# Designing a minibinder against thioredoxin

The target is thioredoxin from Micrococcales.

Target sequence: MTAKATTSATFEQDVLQADGPVLVDFWAEWCGPCRMVSPVLDEIAAENPDKITVLKLNVDENPDLAMKYQITSIPAMKVFDKGEVKTSIIGAKPKFALEQDLADYLK

Starting binder sequence: DRLREFVLAATREIQRTKDEQGPRAGRALARRRLRELERSPDAESPEDLARMLRYYRLGIRLRFNQ

The two are predicted to dock like this:
């Protein structure tokens, strides 16, 4: 199961107005580590469907959002809740480390 | 938007060049495409060009300065 894409056109509804926490995975096609992190995030979302939503944002296709949220390296993940960034995670990590970073949302 | 399309196409070409010919070739192409963007007659306004240049430079920074 692959997480849904979000874009500049849909971000307000998909992320800022969402009813619960949303993890946005900032990625690009050329980013090898992004491809390694993506399936781990998909697993976490699948295991926690009522607790967190995972969406993906391509920084090449949506540079305005990448700039707005100050993305200076990828992979980068930001958890949004109630329209605000609550947690930022930078860099590829194994599943257990990501789960620790997300513990407040997964319980 | 022709500038947005230029930026997207250029960044794909730069990525391909980096992958196939190495980072030095990719950076050289990036500099060449930057000059083309700076001189583009297709800008709807100076503000639009400035925004596209910032987007372009972000894409290059992510590819070469991580």
């Amino acid at each position: 199961m692959t997480a849904k894409a979000t874009t500049s056109a849909t971000f307000e509804q998909d992320v800022l107005q969402a009813d619960g926490p949303v993890l946005v995975d900032f990625w690009a096609e050329w980013c090898g580590p992004c491809r390694m992190v993506s399936p781990v995030l998909d697993e976490i979302a699948a295991e926690n469907p009522d607790k967190i939503t995972v969406l993906k944002l391509n920084v090449d296709e949506n540079p305005d959002l990448a700039m707005k949220y100050q993305i200076t390296s990828i992979p980068a993940m930001k958890v949004f809740d109630k329209g605000e960034v609550k947690t930022s995670i930078i860099g590829a990590k194994p599943k257990f480390a990501l789960e620790q970073d997300l513990a407040d949302y997964l319980k | 938007d022709r500038l947005r399309e230029f930026v997207l196409a250029a960044t794909r070409e730069i990525q391909r060049t980096k992958d196939e010919q190495g980072p030095r070739a990719g950076r050289a192409l990036a500099r060449r495409r930057l000059r083309e963007l700076e001189r583009s007659p297709d800008a709807e306004s100076p503000e639009d060009l400035a925004r596209m240049l910032r987007y372009y430079r972000l894409g290059i920074r992510l590819r070469f300065n991580q």

All structures and outcomes here are computed, with each effect coming from a comparison of predicted interfaces rather than from measurement.

## Binder helices 1 and 3

The first candidate swaps R4H in binder helix 1, where the arginine only grazes target E61. Predicted binding is essentially unchanged. The histidine makes no lasting contact with the target, so the brush with E61 probably contributes little. The starting design remains the incumbent, the best design so far.

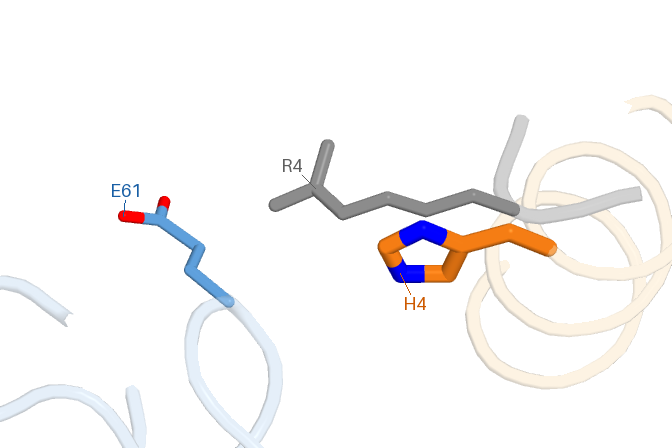
The R4H swap near target E61, with the old side chain in gray, the new one in orange and the target in blue. Dashes in these pictures mark polar contacts in a single prediction; the discussion ignores those that don't recur across predictions.

Next comes R54F in binder helix 3, replacing an arginine that rests against target M67. Predicted binding is sharply reduced, and the binder can no longer be placed on the target with confidence. Phenylalanine often pairs well with methionine, but this spot may need a flexible chain whose charged tip can stay in water.

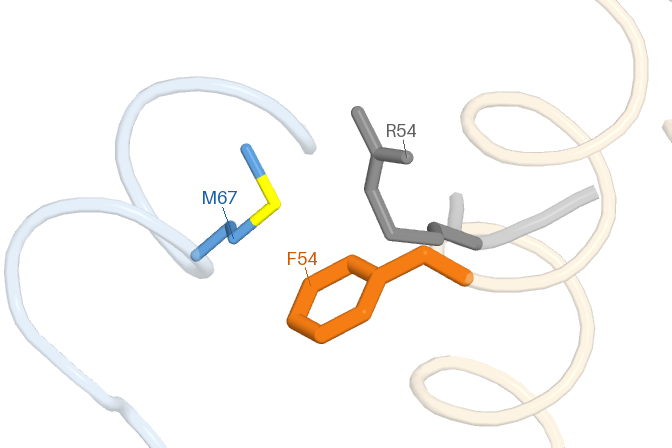
The R54F swap beside target M67.

One candidate combines R63K and Q66Y. Binder R63, in helix 3, lies against target W30 and forms a salt bridge with target D60, while Q66, at the binder's C-terminus, touches target S73. Together the swaps greatly reduce predicted binding and leave no reliable pose. Lysine keeps the charge but lacks arginine's flat guanidinium group, and tyrosine adds bulk near S73. Either swap could be responsible.

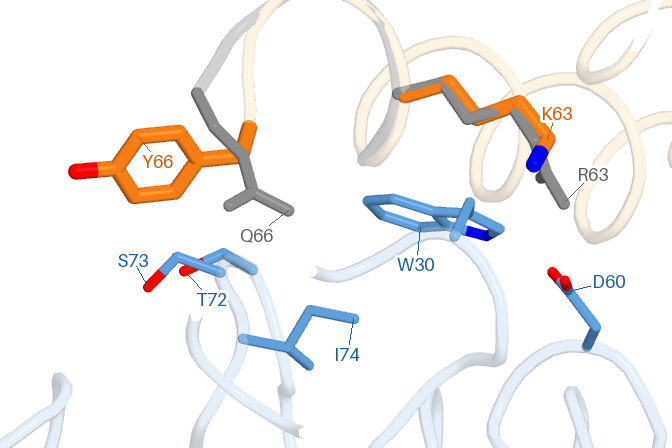
R63K and Q66Y laid onto the incumbent's pose, with target W30, D60, T72, S73 and I74.

The swap G59A adds a methyl group to binder helix 3, at a glycine with no steady target contact. Predicted binding improves, and this candidate becomes the incumbent. The alanine makes no steady contact either, so the interface offers no direct explanation. Alanine favors a helix more than glycine does, and it may steady the segment that presents binder L58, L62 and R63.

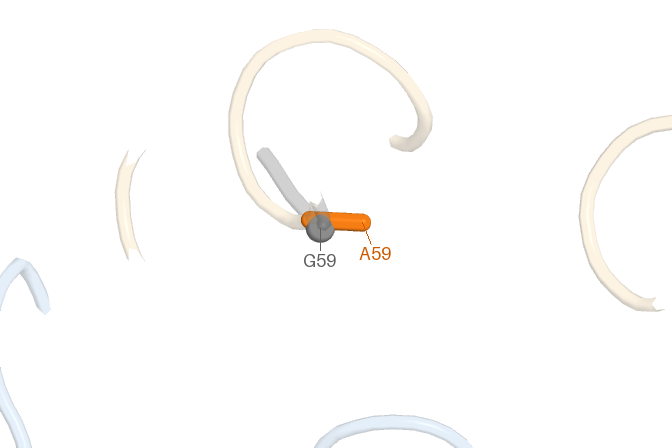
The G59A swap, with no target residue close enough to be drawn.

## The surface around target W30 and D60

Binder L62, in helix 3, nestles among target W30, V59, T72 and S73. With L62Y, predicted binding is much reduced, and no convincing bound arrangement emerges. The longer, rigid ring and its hydroxyl probably do not fit a space that leucine fills well.

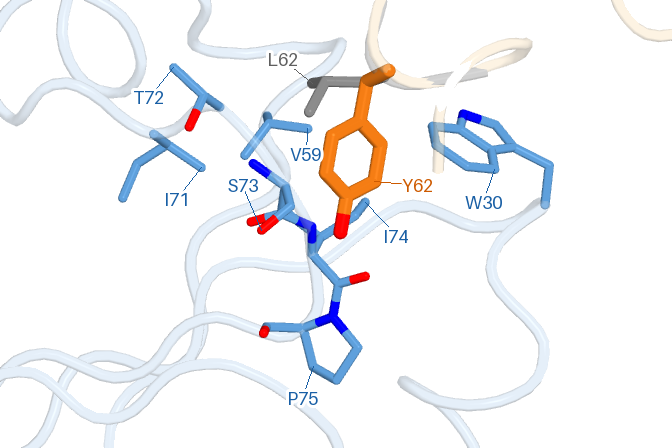
L62Y laid onto the incumbent's pose, near target W30, V59, T72, S73 and I74.

The swap L62T puts a smaller side chain in place of that same leucine. The result is a large reduction in predicted binding, again without a dependable pose. Threonine is short, polar and a poorer helix former, so it may leave the space beside target W30 and V59 unfilled. Taken together, the two swaps suggest that this site selects for both size and nonpolar character.

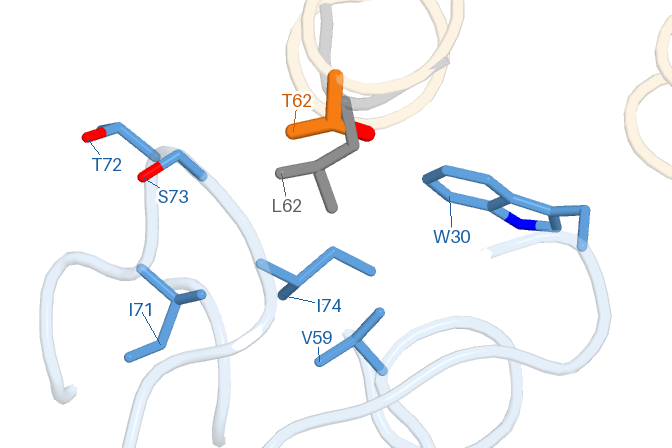
L62T laid onto the incumbent's pose, near target W30, V59, T72, S73 and I74.

Back in binder helix 1, T11K replaces a threonine that has no regular contact with the target. Predicted binding is improved, and the swap joins G59A in the incumbent. The lysine lies against target D60, forms a salt bridge with its side chain and donates a hydrogen bond to its backbone. Its length and positive charge probably let helix 1 engage an acidic residue that helix 3 already holds through binder R63.

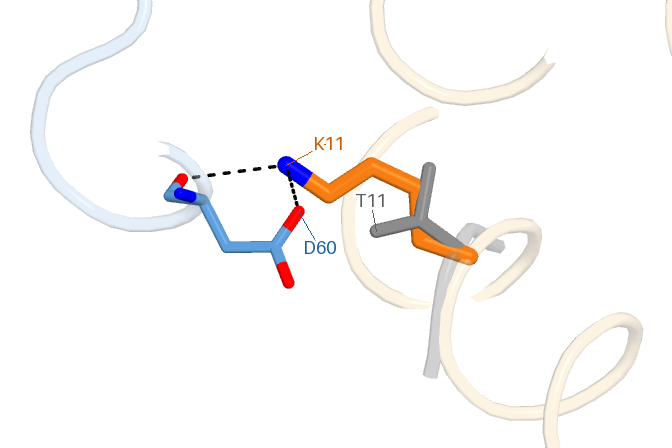
The T11K swap beside target D60.

The candidate R63I exchanges the binder arginine that contacts target W30 and D60 for a branched hydrocarbon. Predicted binding drops steeply, and the binder's placement becomes uncertain. Isoleucine cannot form the salt bridge or offer a positive charge to the tryptophan ring, and the lysine at binder position 11 does not appear to make up for that.

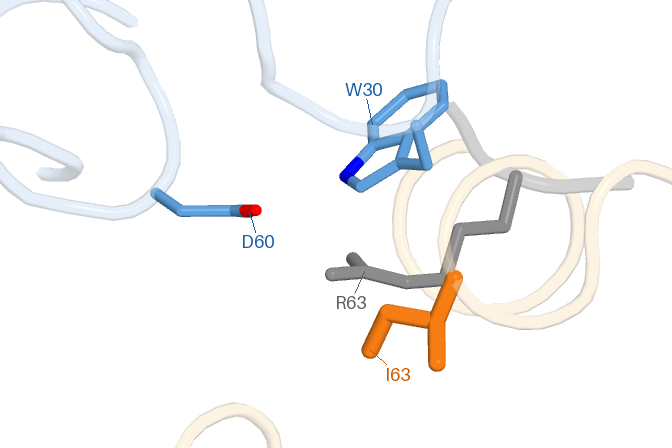
The R63I swap beside target W30 and D60.

With K11V, valine replaces the binder lysine that grips the side chain and backbone of target D60. This strongly reduces predicted binding. The valine has no steady hold on the target, and contacts shift elsewhere too: binder Y55 loses target D64, while binder L62 loses target V59 and picks up I74. A short, uncharged side chain apparently cannot anchor helix 1, and the rest of the binder may settle differently as a result.

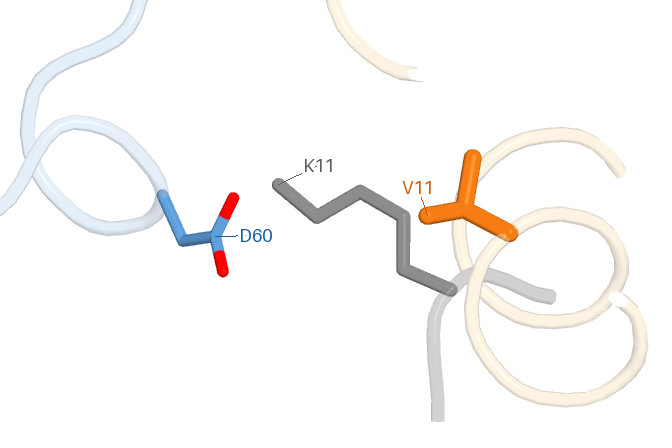
The K11V swap near target D60.

The swap L62Y is tried again, now with K11 present, at the binder leucine surrounded by target W30, V59, T72 and S73. Once more predicted binding is heavily reduced, with no trustworthy pose. The added link to target D60 does not seem to offset a poor fit for the ring.

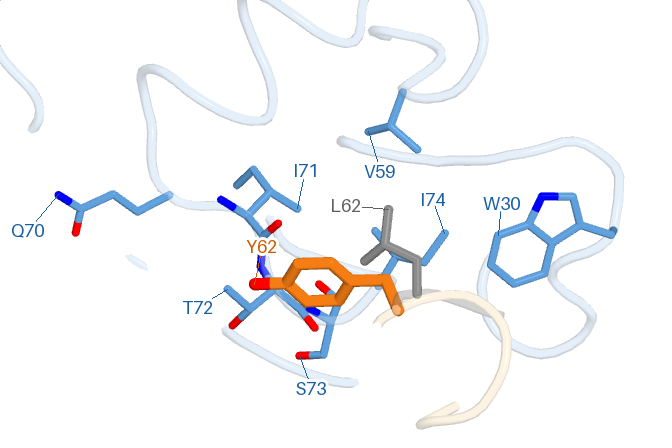
L62Y laid onto the pose of the incumbent carrying K11, near target W30, V59, T72, S73 and I74.

In R63M, a long, flexible, neutral chain replaces the binder arginine bridging target W30 and D60. Predicted binding falls far below the incumbent's, and the complex is no longer well defined. Methionine could in principle lie along the tryptophan, but it cannot pair with the aspartate. Together with R63I, this suggests that nonpolar contact alone is not enough here.

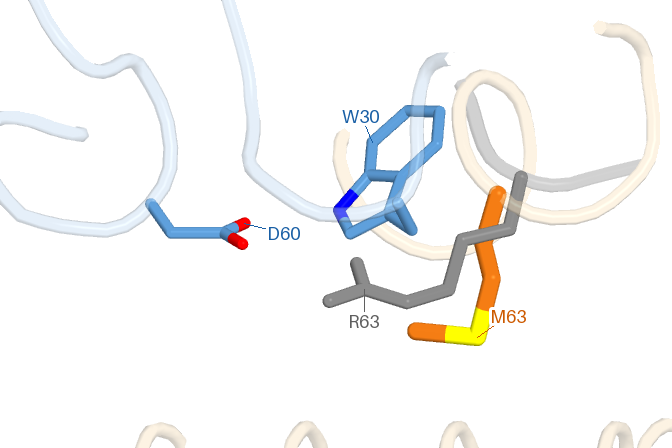
The R63M swap beside target W30 and D60.

## Helix 1 and the patch around target M67

Another candidate pairs K11Y with Y55I. Binder K11 holds target D60, and Y55, in binder helix 3, spreads across target P63, D64 and M67. A large reduction in predicted binding follows. The new tyrosine at position 11 only skims D60, the isoleucine keeps P63 and M67 but loses D64, and binder R54 comes away from M67. Both the lost salt bridge and the smaller footprint on the target helix could matter, and their shares cannot be separated.

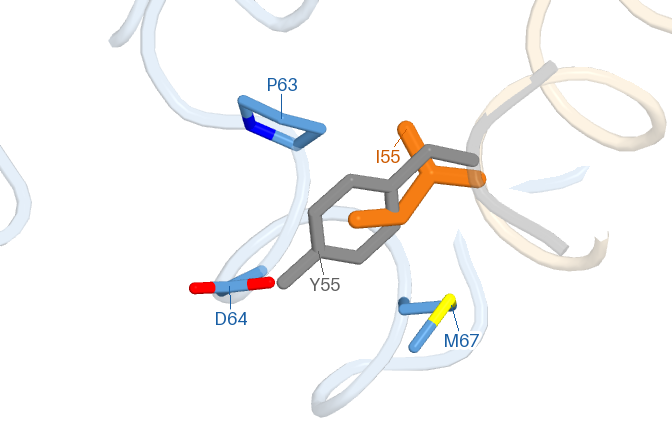
The Y55I swap beside target P63, D64 and M67.

The swap R4I returns to an arginine in binder helix 1 that has no steady target contact in the incumbent. Predicted binding is greatly reduced. The isoleucine has no such contact either, so the contacts do not explain the result. Since histidine was tolerated in the starting design, the difficulty may lie with a branched, nonpolar residue at this position more than with the loss of arginine.

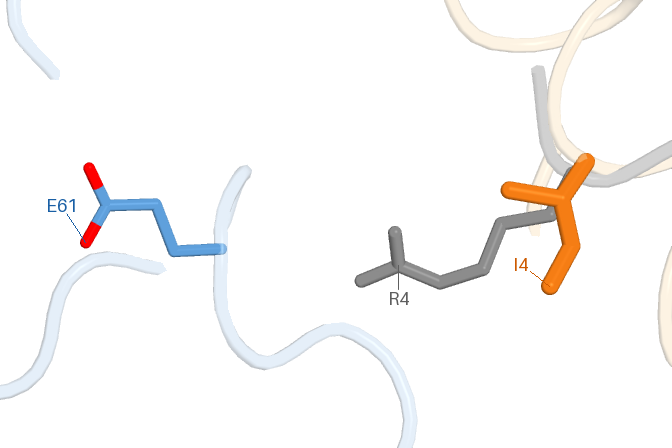
The R4I swap near target E61.

The next candidate carries E5A and L58F. Binder E5, in helix 1, makes no lasting contact with the target, while L58, in helix 3, sits on target A66 and M67. The pair improves predicted binding, and both swaps pass into the incumbent. The alanine stays off the target, and the phenylalanine keeps A66 and M67 while also reaching target P63, although binder R61 gives up a contact with target T72. The broader ring plausibly covers this nonpolar patch better, but E5A removes a negative charge and favors the helix, so neither swap can take sole credit.

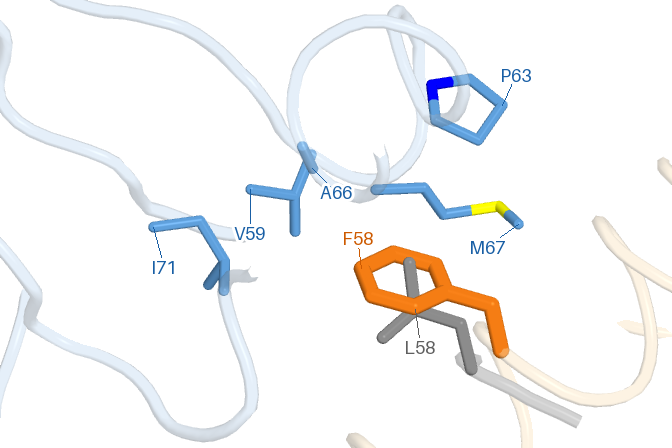
The L58F swap among target V59, P63, A66, M67 and I71.

## Contacts with target W30, D60 and the neighboring helix

The swap L62T is now tested alongside F58, again replacing the binder leucine that contacts target W30, V59, T72 and S73. Predicted binding is reduced by a wide margin, and no secure pose is found. The larger side chain one helical turn away apparently cannot compensate for a short, polar residue here.

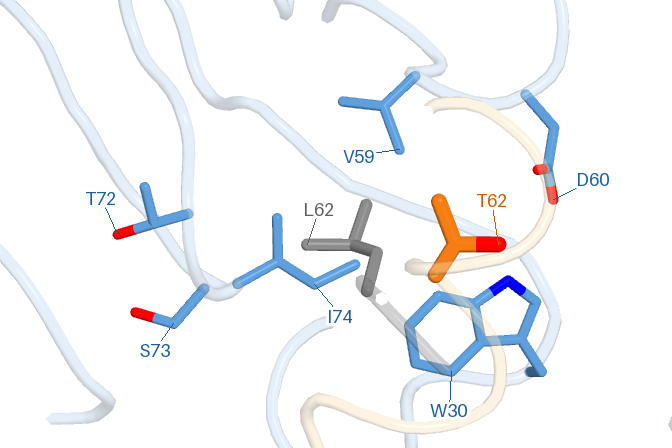
L62T laid onto the pose of the incumbent carrying F58, near target W30, V59, T72, S73 and I74.

The swaps K11Q and R63E change both binder residues that form salt bridges with target D60, including the arginine that rests on target W30. Predicted binding is severely reduced, and the binder's position is left in doubt. Glutamine is neutral and glutamate would be expected to repel D60, so neither can preserve a salt bridge. This fits the single swaps at both positions, though it does not show which loss costs more.

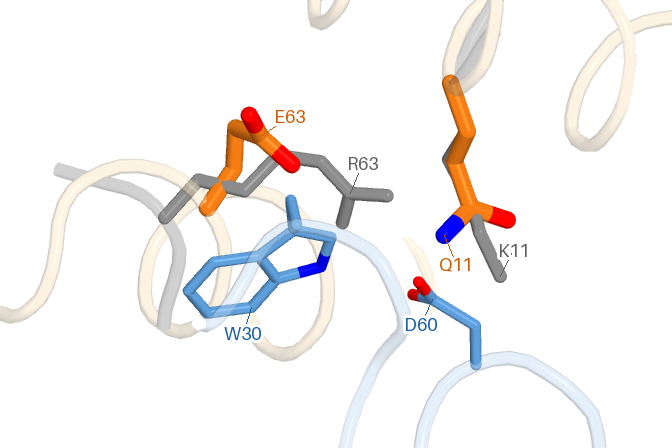
K11Q and R63E laid onto the incumbent's pose, with target W30 and D60.

A further candidate combines K11D and Y55A, replacing the binder's lysine on target D60 and its tyrosine on target P63, D64 and M67. Here predicted binding is far weaker, and no pose stands out as reliable. Aspartate would bring like charges together, and alanine removes most of the surface that covered the target helix. Either change could account for the loss.

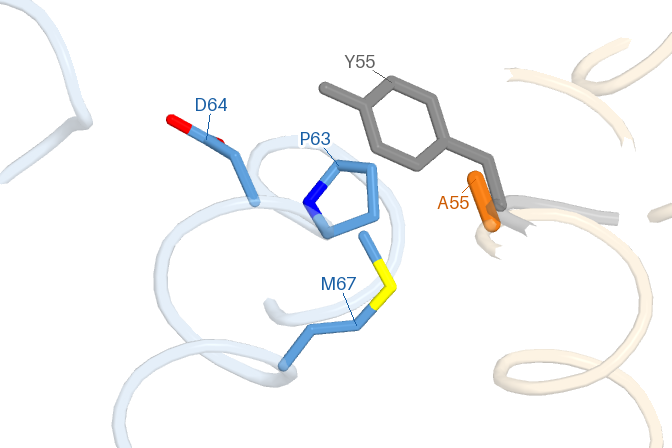
The Y55A swap near target P63, D64 and M67.

## The whole interface

The best design overall carries E5A, T11K, L58F and G59A. Its predicted binding is greatly improved over the start, and its interface is modelled with confidence. Binder Q66, though itself unchanged, now touches target W30 as well as S73 and forms a hydrogen bond with the backbone of target I74.

Final binder sequence: DRLRAFVLAAKREIQRTKDEQGPRAGRALARRRLRELERSPDAESPEDLARMLRYYRFAIRLRFNQ

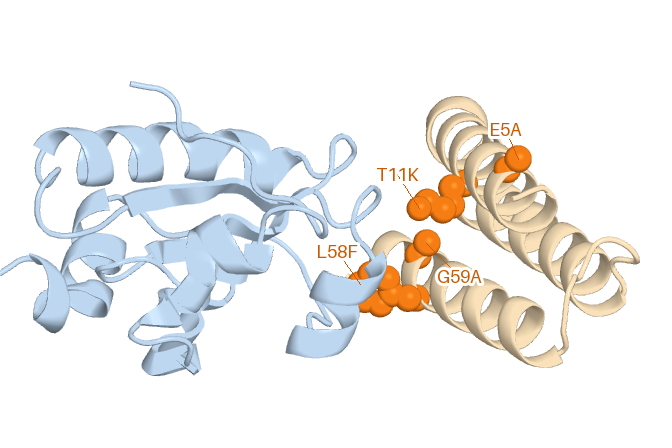
The final complex, with the target in pale blue, the binder in pale orange and the side chains that differ from the start as orange spheres.

The predictions favor a binder that meets target D60 with two long, positive side chains: lysine at position 11 and arginine at position 63. That arginine also lies against target W30, as do binder Q15 and Q66. At position 62 they favor leucine, set among target W30, V59, T72 and S73.

On the target helix bearing P63, D64, A66 and M67, the favored design places tyrosine at binder position 55 and phenylalanine at 58, although those positions were only ever changed along with another. Arginine at 54 flanks target M67, and alanine is preferred to glycine at 59, perhaps to support the helix.

The predictions argue against neutral or acidic replacements for either partner of D60, tyrosine or threonine at binder position 62, and phenylalanine at 54. They also disfavor isoleucine at position 4, even though it makes no steady contact with the target.